Target, the 3-aminoacrylate deaminase RutC from Escherichia coli O157:H7: MPKSVIIPAGSSAPLAPFVPGTLADGVVYVSGTLAFDQHNNVLFADDPKAQTRHVLETIRKVIETAGGTMADVTFNSIFITDWKNYAAINETYAEFFPGDKPARFCIQCGLVKPDALVEIATIAHIAK

Starting binder, a nanobody (VHH): EVQLVESGGGVVQPGGSLRLSCAASGFIFSENILYWYRQAAGIERELIARIFDNGGTNYVDSVKGRFTISRDNSENTMYLQMNSLRAEDTGLYYCAKLNFEGRTIMGPIWGQGTLVTVSS

Structure prediction before any mutation:
Amino acid sequence: MPKSVIIPAGSSAPLAPFVPGTLADGVVYVSGTLAFDQHNNVLFADDPKAQTRHVLETIRKVIETAGGTMADVTFNSIFITDWKNYAAINETYAEFFPGDKPARFCIQCGLVKPDALVEIATIAHIAK
Amino acid sequence: EVQLVESGGGVVQPGGSLRLSCAASGFIFSENILYWYRQAAGIERELIARIFDNGGTNYVDSVKGRFTISRDNSENTMYLQMNSLRAEDTGLYYCAKLNFEGRTIMGPIWGQGTLVTVSS
């Protein structure tokens, strides 16, 4: 099946050469997502819970634009800037995956914006 | 012009049944995945069931076993049979299809909705 591009209503212009998500063969790939406003400024500086919520709400919108739900998520790649935020990020994350959990990893690294505390990239399976 | 028109909503007592219909036009019905969503007051619209072009079906856990989605490609109509209705099933029910511009998915196109009220 050829690749489809997923562009939710109200998407901001990207910082770099990427789209919000793609769909091929029933698999959705959601780009690494930060807690951005419409101008690509980081929201909720110093608030890892609020950033995580915003990130996952943005990811959910991409998946829903493609006709899926968060229950279709199979894998999350999670990047955080400081281990002190790990518990807070997990608390908010758990709200979005109350049933069977997706696979994931979580690592500490630098992100492309200094106020960004968390970035998540997501794979979901919506067909078959 | 794509049109999706829901019908069959009404007032029903708990434990009752309703059958919703979605009459579709303006696209090749048999080639499209179709969806039922619902929206309770104060809550975001949620997907509850989808039916693939090959006839396969998928349901969220809260309706699995009680609701059945089906399609009649000869009549361009999708159905939702709702059994064992509960108060939490109250809301506006929408049928939907995905909107495409070329190979870009632009999100769902919705009907106007049909109201289902489950109360004694």

The site combines the target's N-terminal strand (Ser4 to Ile7), a helix end and its continuation (Glu64 to Asp72), and the C-terminal tail (Ile126 to Lys128). The binder's CDR3 loop pairs with the strand, while CDR1 and CDR2 meet target Gly67 and CDR2 reaches the tail. Numbering is sequential along each chain and follows no antibody scheme.

Every structure and binding outcome here is a computational prediction, not a measurement. Each design modifies the incumbent, the best binder so far.

## Design 1: positions 52 and 103

Can the Phe52→Met, Arg103→Trp variant out-bind the starting binder?

Prediction: No, it falls far short.

In the starting binder, CDR2 Phe52 rests against target Ala127, while CDR3 Arg103 touches target Pro2 and pairs its backbone with target Val5. The variant cannot be placed reliably on the target. Losing the ring at 52 or adding a bulky one at 103 could be responsible.

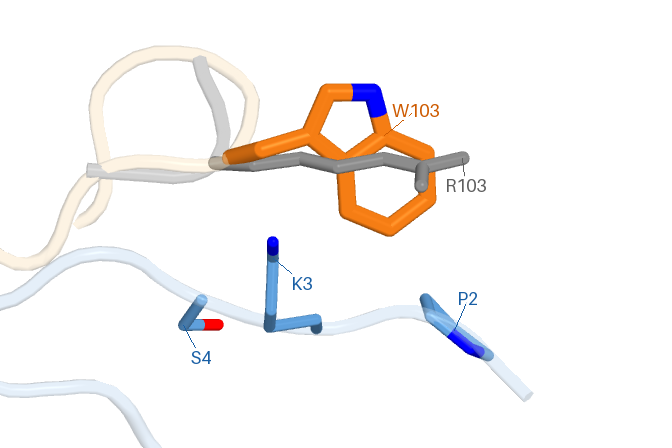
Arg103→Trp near target Pro2, Lys3 and Ser4, with the old side chain gray, the new one orange and target residues blue. Throughout, dashed lines are the polar contacts of just the one model drawn; the text goes by what most predictions agree on, which may be fewer bonds.

## Design 2: positions 50 and 52

How does Arg50→Met with Phe52→His look for binding?

Prediction: Poor; modelled binding deteriorates sharply.

CDR2 Arg50 forms a salt bridge with target Asp72 and a hydrogen bond to the backbone of target Gly67. Methionine's side chain can do neither, and histidine offers target Ala127 a more polar ring. No dependable complex emerges, and either substitution may contribute.

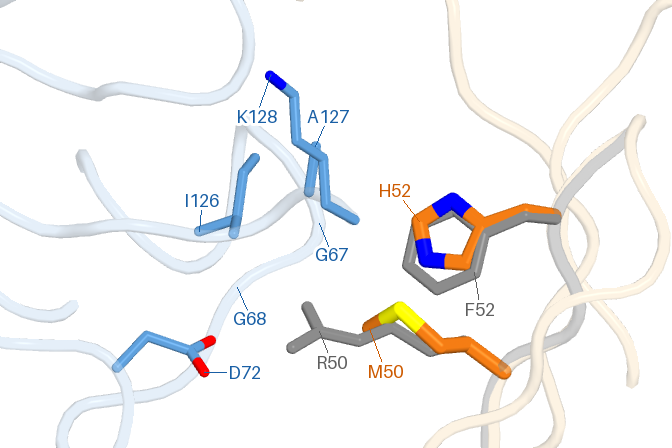
Arg50→Met and Phe52→His, laid onto the incumbent's pose, near target Gly67, Asp72 and Ala127.

## Design 3: position 104

True or false: Thr104→Val would cost the binder some of its binding.

Prediction: False; computed binding stays about the same.

CDR3 Thr104 lies against target Val5 and Ile7, whereas valine keeps only the Ile7 contact. The two side chains are similar in shape, so the hydroxyl appears dispensable. The starting binder remains the incumbent.

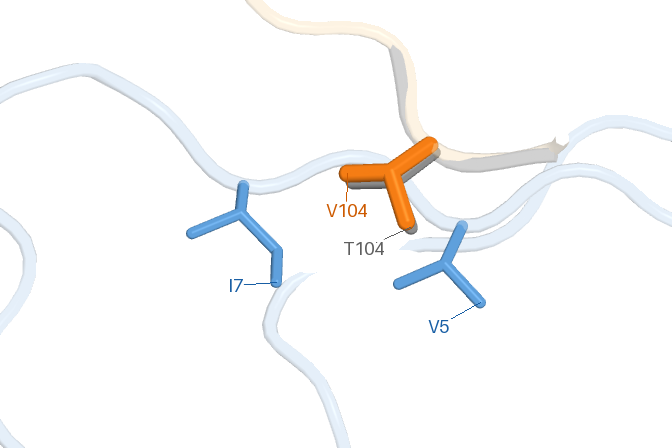
Thr104→Val beside target Val5 and Ile7.

## Design 4: positions 35 and 50

How does binding shift, if at all, with Tyr35→Asn and Arg50→Lys?

Prediction: It shifts far downward in the model.

CDR1 Tyr35 sits against target Gly67, whose lack of a side chain lets a ring approach the backbone. Asparagine offers less surface. Lysine keeps the charge of binder Arg50 but may be unable to bridge target Gly67 and Asp72. With no trustworthy arrangement to inspect, both explanations remain inferences.

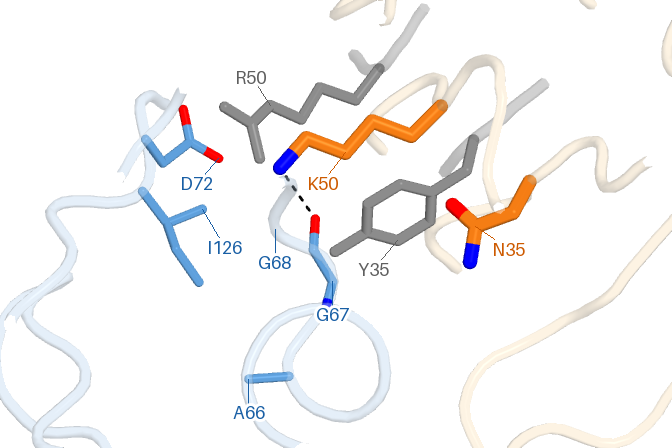
Arg50→Lys and Tyr35→Asn near target Ala66, Gly67 and Asp72.

## Design 5: position 105

Can the Ile105→Glu variant out-bind the incumbent?

Prediction: No, its expected binding is far weaker.

CDR3 Ile105 nestles among target Ser4, Leu23, Thr65 and Ala66, while its backbone hydrogen-bonds to those of target Val5 and Ile7. The variant finds no convincing fit, probably because burying a charge in this largely nonpolar recess is costly.

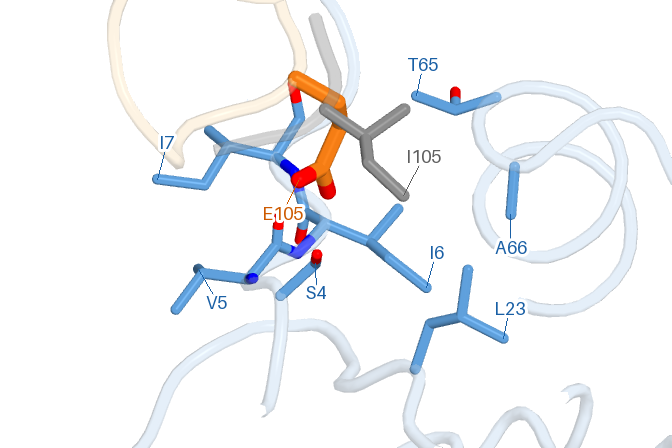
Ile105→Glu, laid onto the incumbent's pose, among target Ser4 to Ile7, Leu23, Thr65 and Ala66.

## Design 6: positions 35 and 105

How does Tyr35→Asn with Ile105→Tyr look for binding?

Prediction: Poor; computed binding drops steeply.

The binder gives up the ring against target Gly67 and puts a larger residue where Ile105 fits between the target's strand and helix. Crowding is plausible, but the variant's placement is uncertain and neither substitution is tested alone.

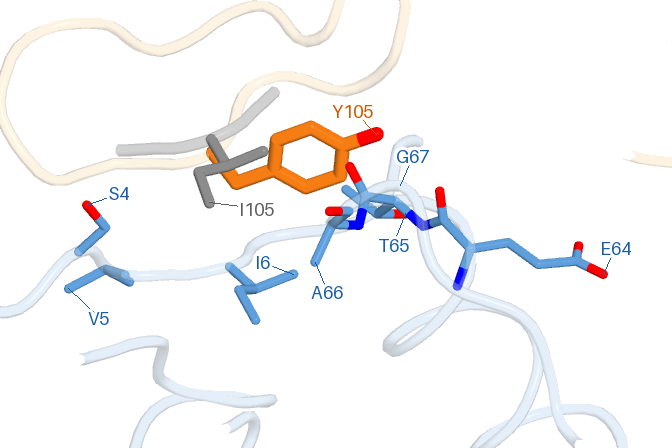
Ile105→Tyr, laid onto the incumbent's pose, near target Ser4, Ile6, Thr65 and Ala66.

## Design 7: position 107

True or false: Gly107→Tyr would cost the binder some of its binding.

Prediction: True, much of the modelled binding is lost.

CDR3 Gly107 only grazes target Thr65, yet tyrosine leaves the binder without a reliable docking position. So faint a contact does not explain the loss. There may be no room for a ring, or the loop may need glycine's backbone freedom.

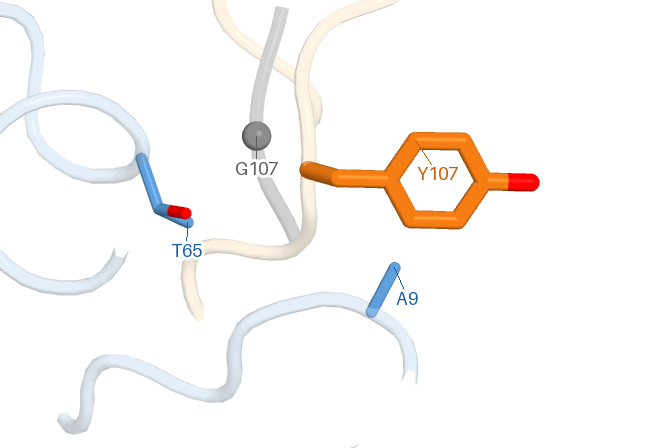
Gly107→Tyr near target Ala9 and Thr65.

## Design 8: positions 53 and 108

Which way does binding move, if at all, with Asp53→Thr and Pro108→His?

Prediction: Expected binding moves upward.

CDR2 Asp53 has no lasting target contact, whereas Thr53 forms a backbone-to-backbone hydrogen bond with target Lys128. CDR3 Pro108 merely brushes target Glu64 and Thr65, whereas His108 settles against Thr65. Removing a negative charge near the target's C-terminus may help, as may the fuller contact at the helix. Both substitutions carry forward in the new incumbent, their separate contributions unknown.

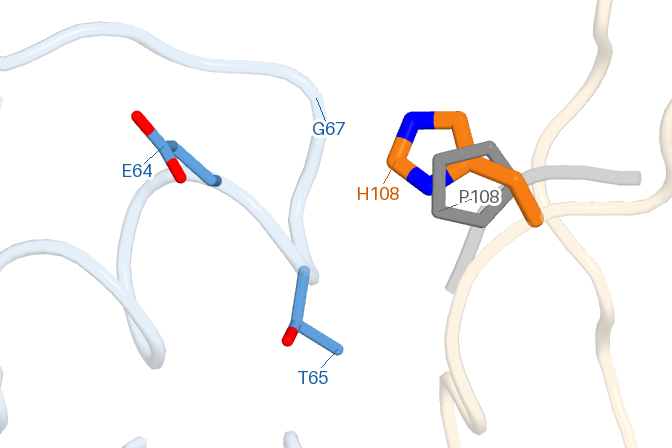
Pro108→His near target Glu64, Thr65 and Gly67.

## Design 9: position 35

Can the Tyr35→Lys variant out-bind the incumbent?

Prediction: No, computed binding falls far below it.

A flexible, charged chain replaces the ring against target Gly67, and no credible complex results. This isolated change suggests that the target loop favors a broad, flat partner, consistent with both designs containing Asn35.

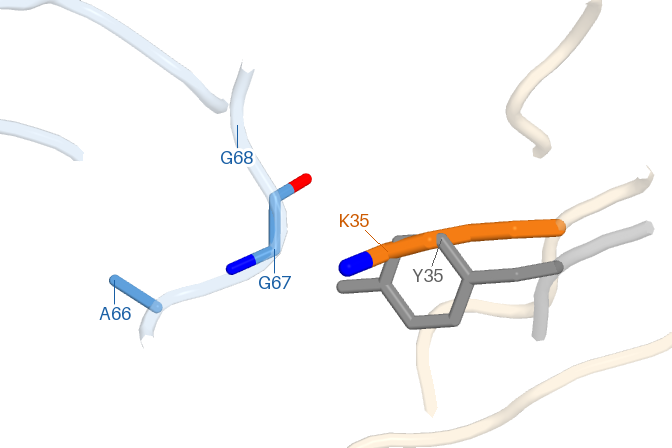
Tyr35→Lys beside target Ala66, Gly67 and Gly68.

## Design 10: position 108

How does His108→Tyr look for binding?

Prediction: Unremarkable, with modelled binding essentially unchanged.

Binder His108 contacts target Thr65. Tyrosine keeps that contact and also reaches target Glu64 and Gly67, hydrogen-bonding to their backbones. The added contacts bring no clear benefit, perhaps because they only replace bonds to water. The incumbent keeps histidine.

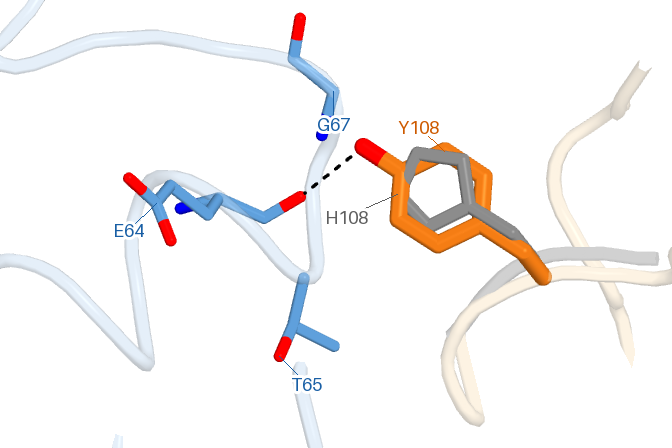
His108→Tyr beside target Glu64, Thr65 and Gly67.

## Design 11: position 104

True or false: Thr104→Val would weaken the current incumbent's binding.

Prediction: False; expected binding is roughly retained.

Here both threonine and valine lean on target Ile7. As in Design 3, a small branched side chain seems sufficient, with or without a hydroxyl. The substitution is not adopted.

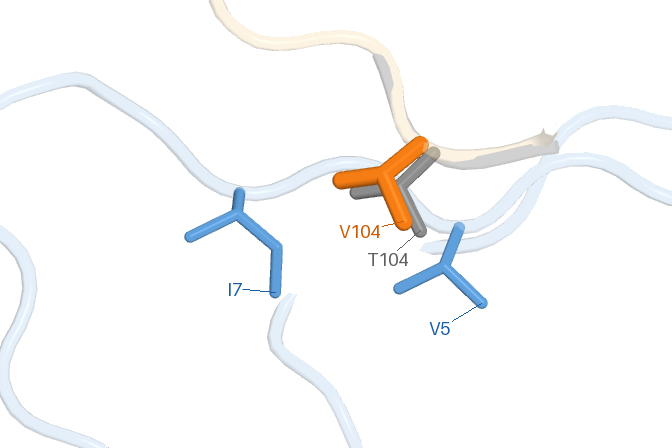
Thr104→Val next to target Val5 and Ile7.

## Design 12: positions 103 and 105

How does binding shift, if at all, with Arg103→His and Ile105→Ser?

Prediction: Computed binding shifts downward.

Both positions keep their backbone pairing with the target strand, and residue 103 trades target Pro2 for Met1. Ser105 still touches target Thr65 and hydrogen-bonds to its backbone, but loses isoleucine's contacts with target Ser4, Ile6, Leu23 and Ala66.

Elsewhere, target Gly67 gains a hydrogen bond from binder Tyr35 and a contact with binder Leu98, without making up the difference. An underfilled recess at 105 is a likely cause, although His103 may share the responsibility. The incumbent stands.

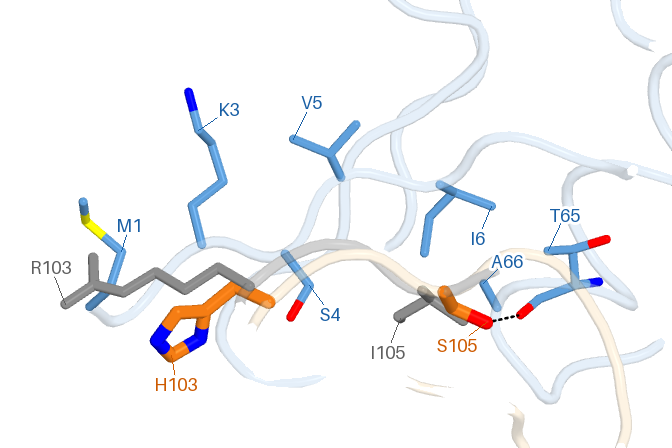
Ile105→Ser and Arg103→His near target Met1, Ser4, Val5, Ile6, Thr65 and Ala66.

## Design 13: positions 50 and 104

Can the Arg50→Ser, Thr104→Arg variant out-bind the incumbent?

Prediction: No, it trails by a wide margin.

Serine is uncharged and probably too short to replace binder Arg50 at target Gly67 and Asp72. At 104, a long, charged chain replaces a compact neighbor of target Ile7. Either change could explain why no well-defined complex is predicted.

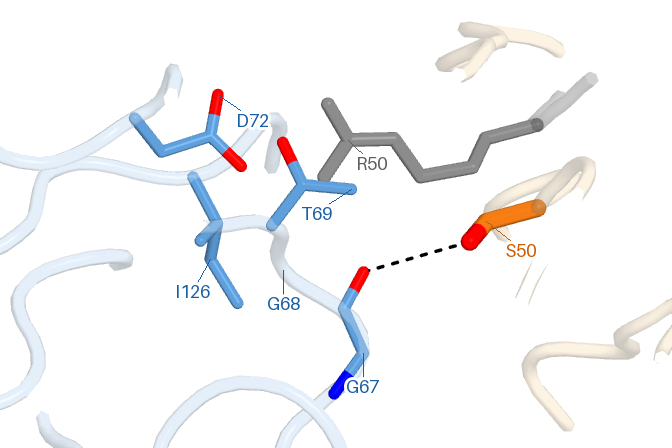
Arg50→Ser near target Gly67, Thr69 and Asp72.

## Design 14: positions 104 and 106

How does Thr104→Val with Met106→Thr look for binding?

Prediction: Promising; modelled binding improves.

Binder residue 104 stays against target Ile7. CDR3 Met106 also touches Ile7, whereas Thr106 instead makes a backbone-to-backbone hydrogen bond with target Ala9. Binder Ile105 loses its contact with target Ala66.

Because Val104 alone is neutral, the gain points to Thr106, by itself or together with valine. Threonine favors extended backbones and may help lengthen the strand pairing. Both substitutions enter the incumbent.

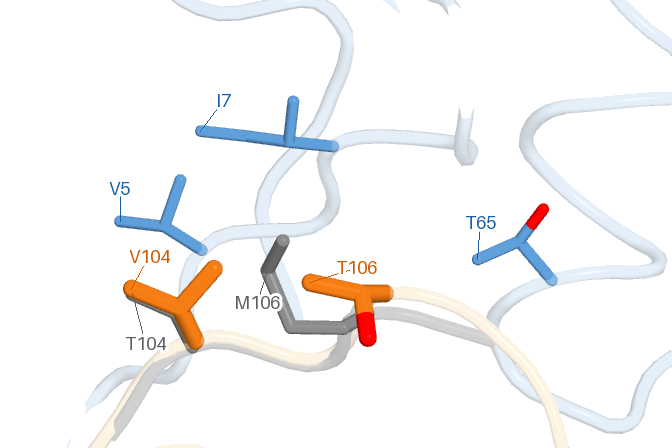
Met106→Thr and Thr104→Val near target Val5, Ile7 and Thr65.

## Design 15: position 33

True or false: Ile33→Pro would cost the binder some of its binding.

Prediction: False; it gains computed binding.

CDR1 Ile33 skims target Ala127, and proline makes similarly faint contact with target Lys128. These contacts do not explain the gain, though proline may stiffen the loop in a suitable shape. The substitution carries forward.

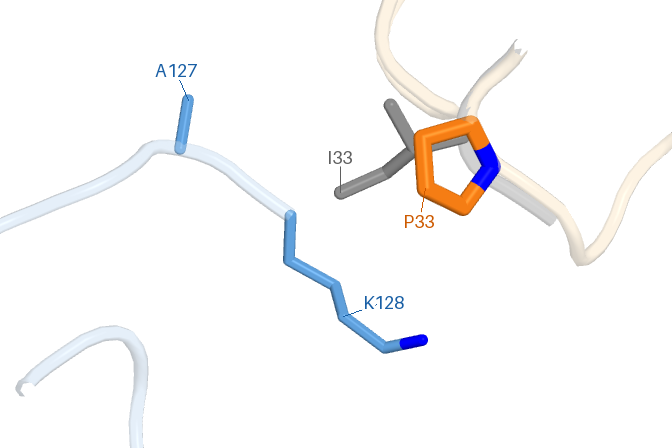
Ile33→Pro near target Ala127 and Lys128.

## The resulting binder

Design 15 is the best overall, carrying Ile33→Pro, Asp53→Thr, Thr104→Val, Met106→Thr and Pro108→His. It is predicted to bind far better than the start, with moderate confidence in the modelled interface.

Its sequence: EVQLVESGGGVVQPGGSLRLSCAASGFIFSENPLYWYRQAAGIERELIARIFTNGGTNYVDSVKGRFTISRDNSENTMYLQMNSLRAEDTGLYYCAKLNFEGRVITGHIWGQGTLVTVSS

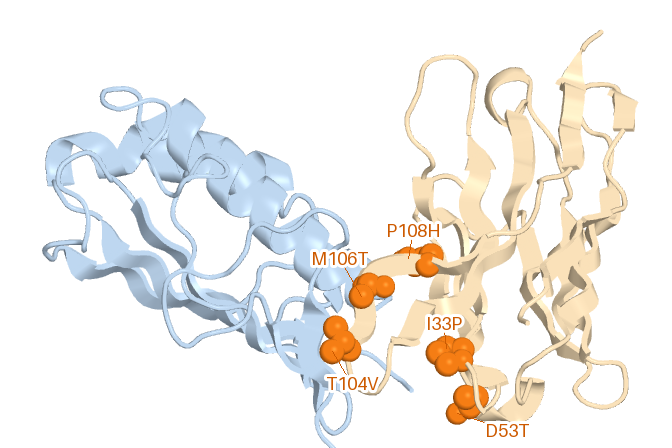
The final complex, with the target pale blue, the binder pale orange and side chains that differ from the start as orange spheres.

## What this target wants

The predictions favor a CDR3 whose backbone pairs with target Val5, Ile7 and Ala9. Within it, they favor hydrophobic isoleucine at 105, valine or threonine at 104, threonine at 106 and glycine at 107. Histidine and tyrosine serve about equally at 108. Arg103 is a sensible default, though it is never varied alone.

Around target Gly67, they favor the binder's aromatic Tyr35 and its Arg50, which also pairs with target Asp72. Every design replacing Arg50 fares far worse, although each carries a second change. Near the target's tail, the favored binder has Pro33, Phe52 and Thr53.

The predictions argue against a negative charge at binder position 105, a bulky ring at 107 and lysine at 35. Less directly, they discourage serine or tyrosine at 105 and giving up Arg50. Extra hydrogen bonds alone do not ensure better predicted binding.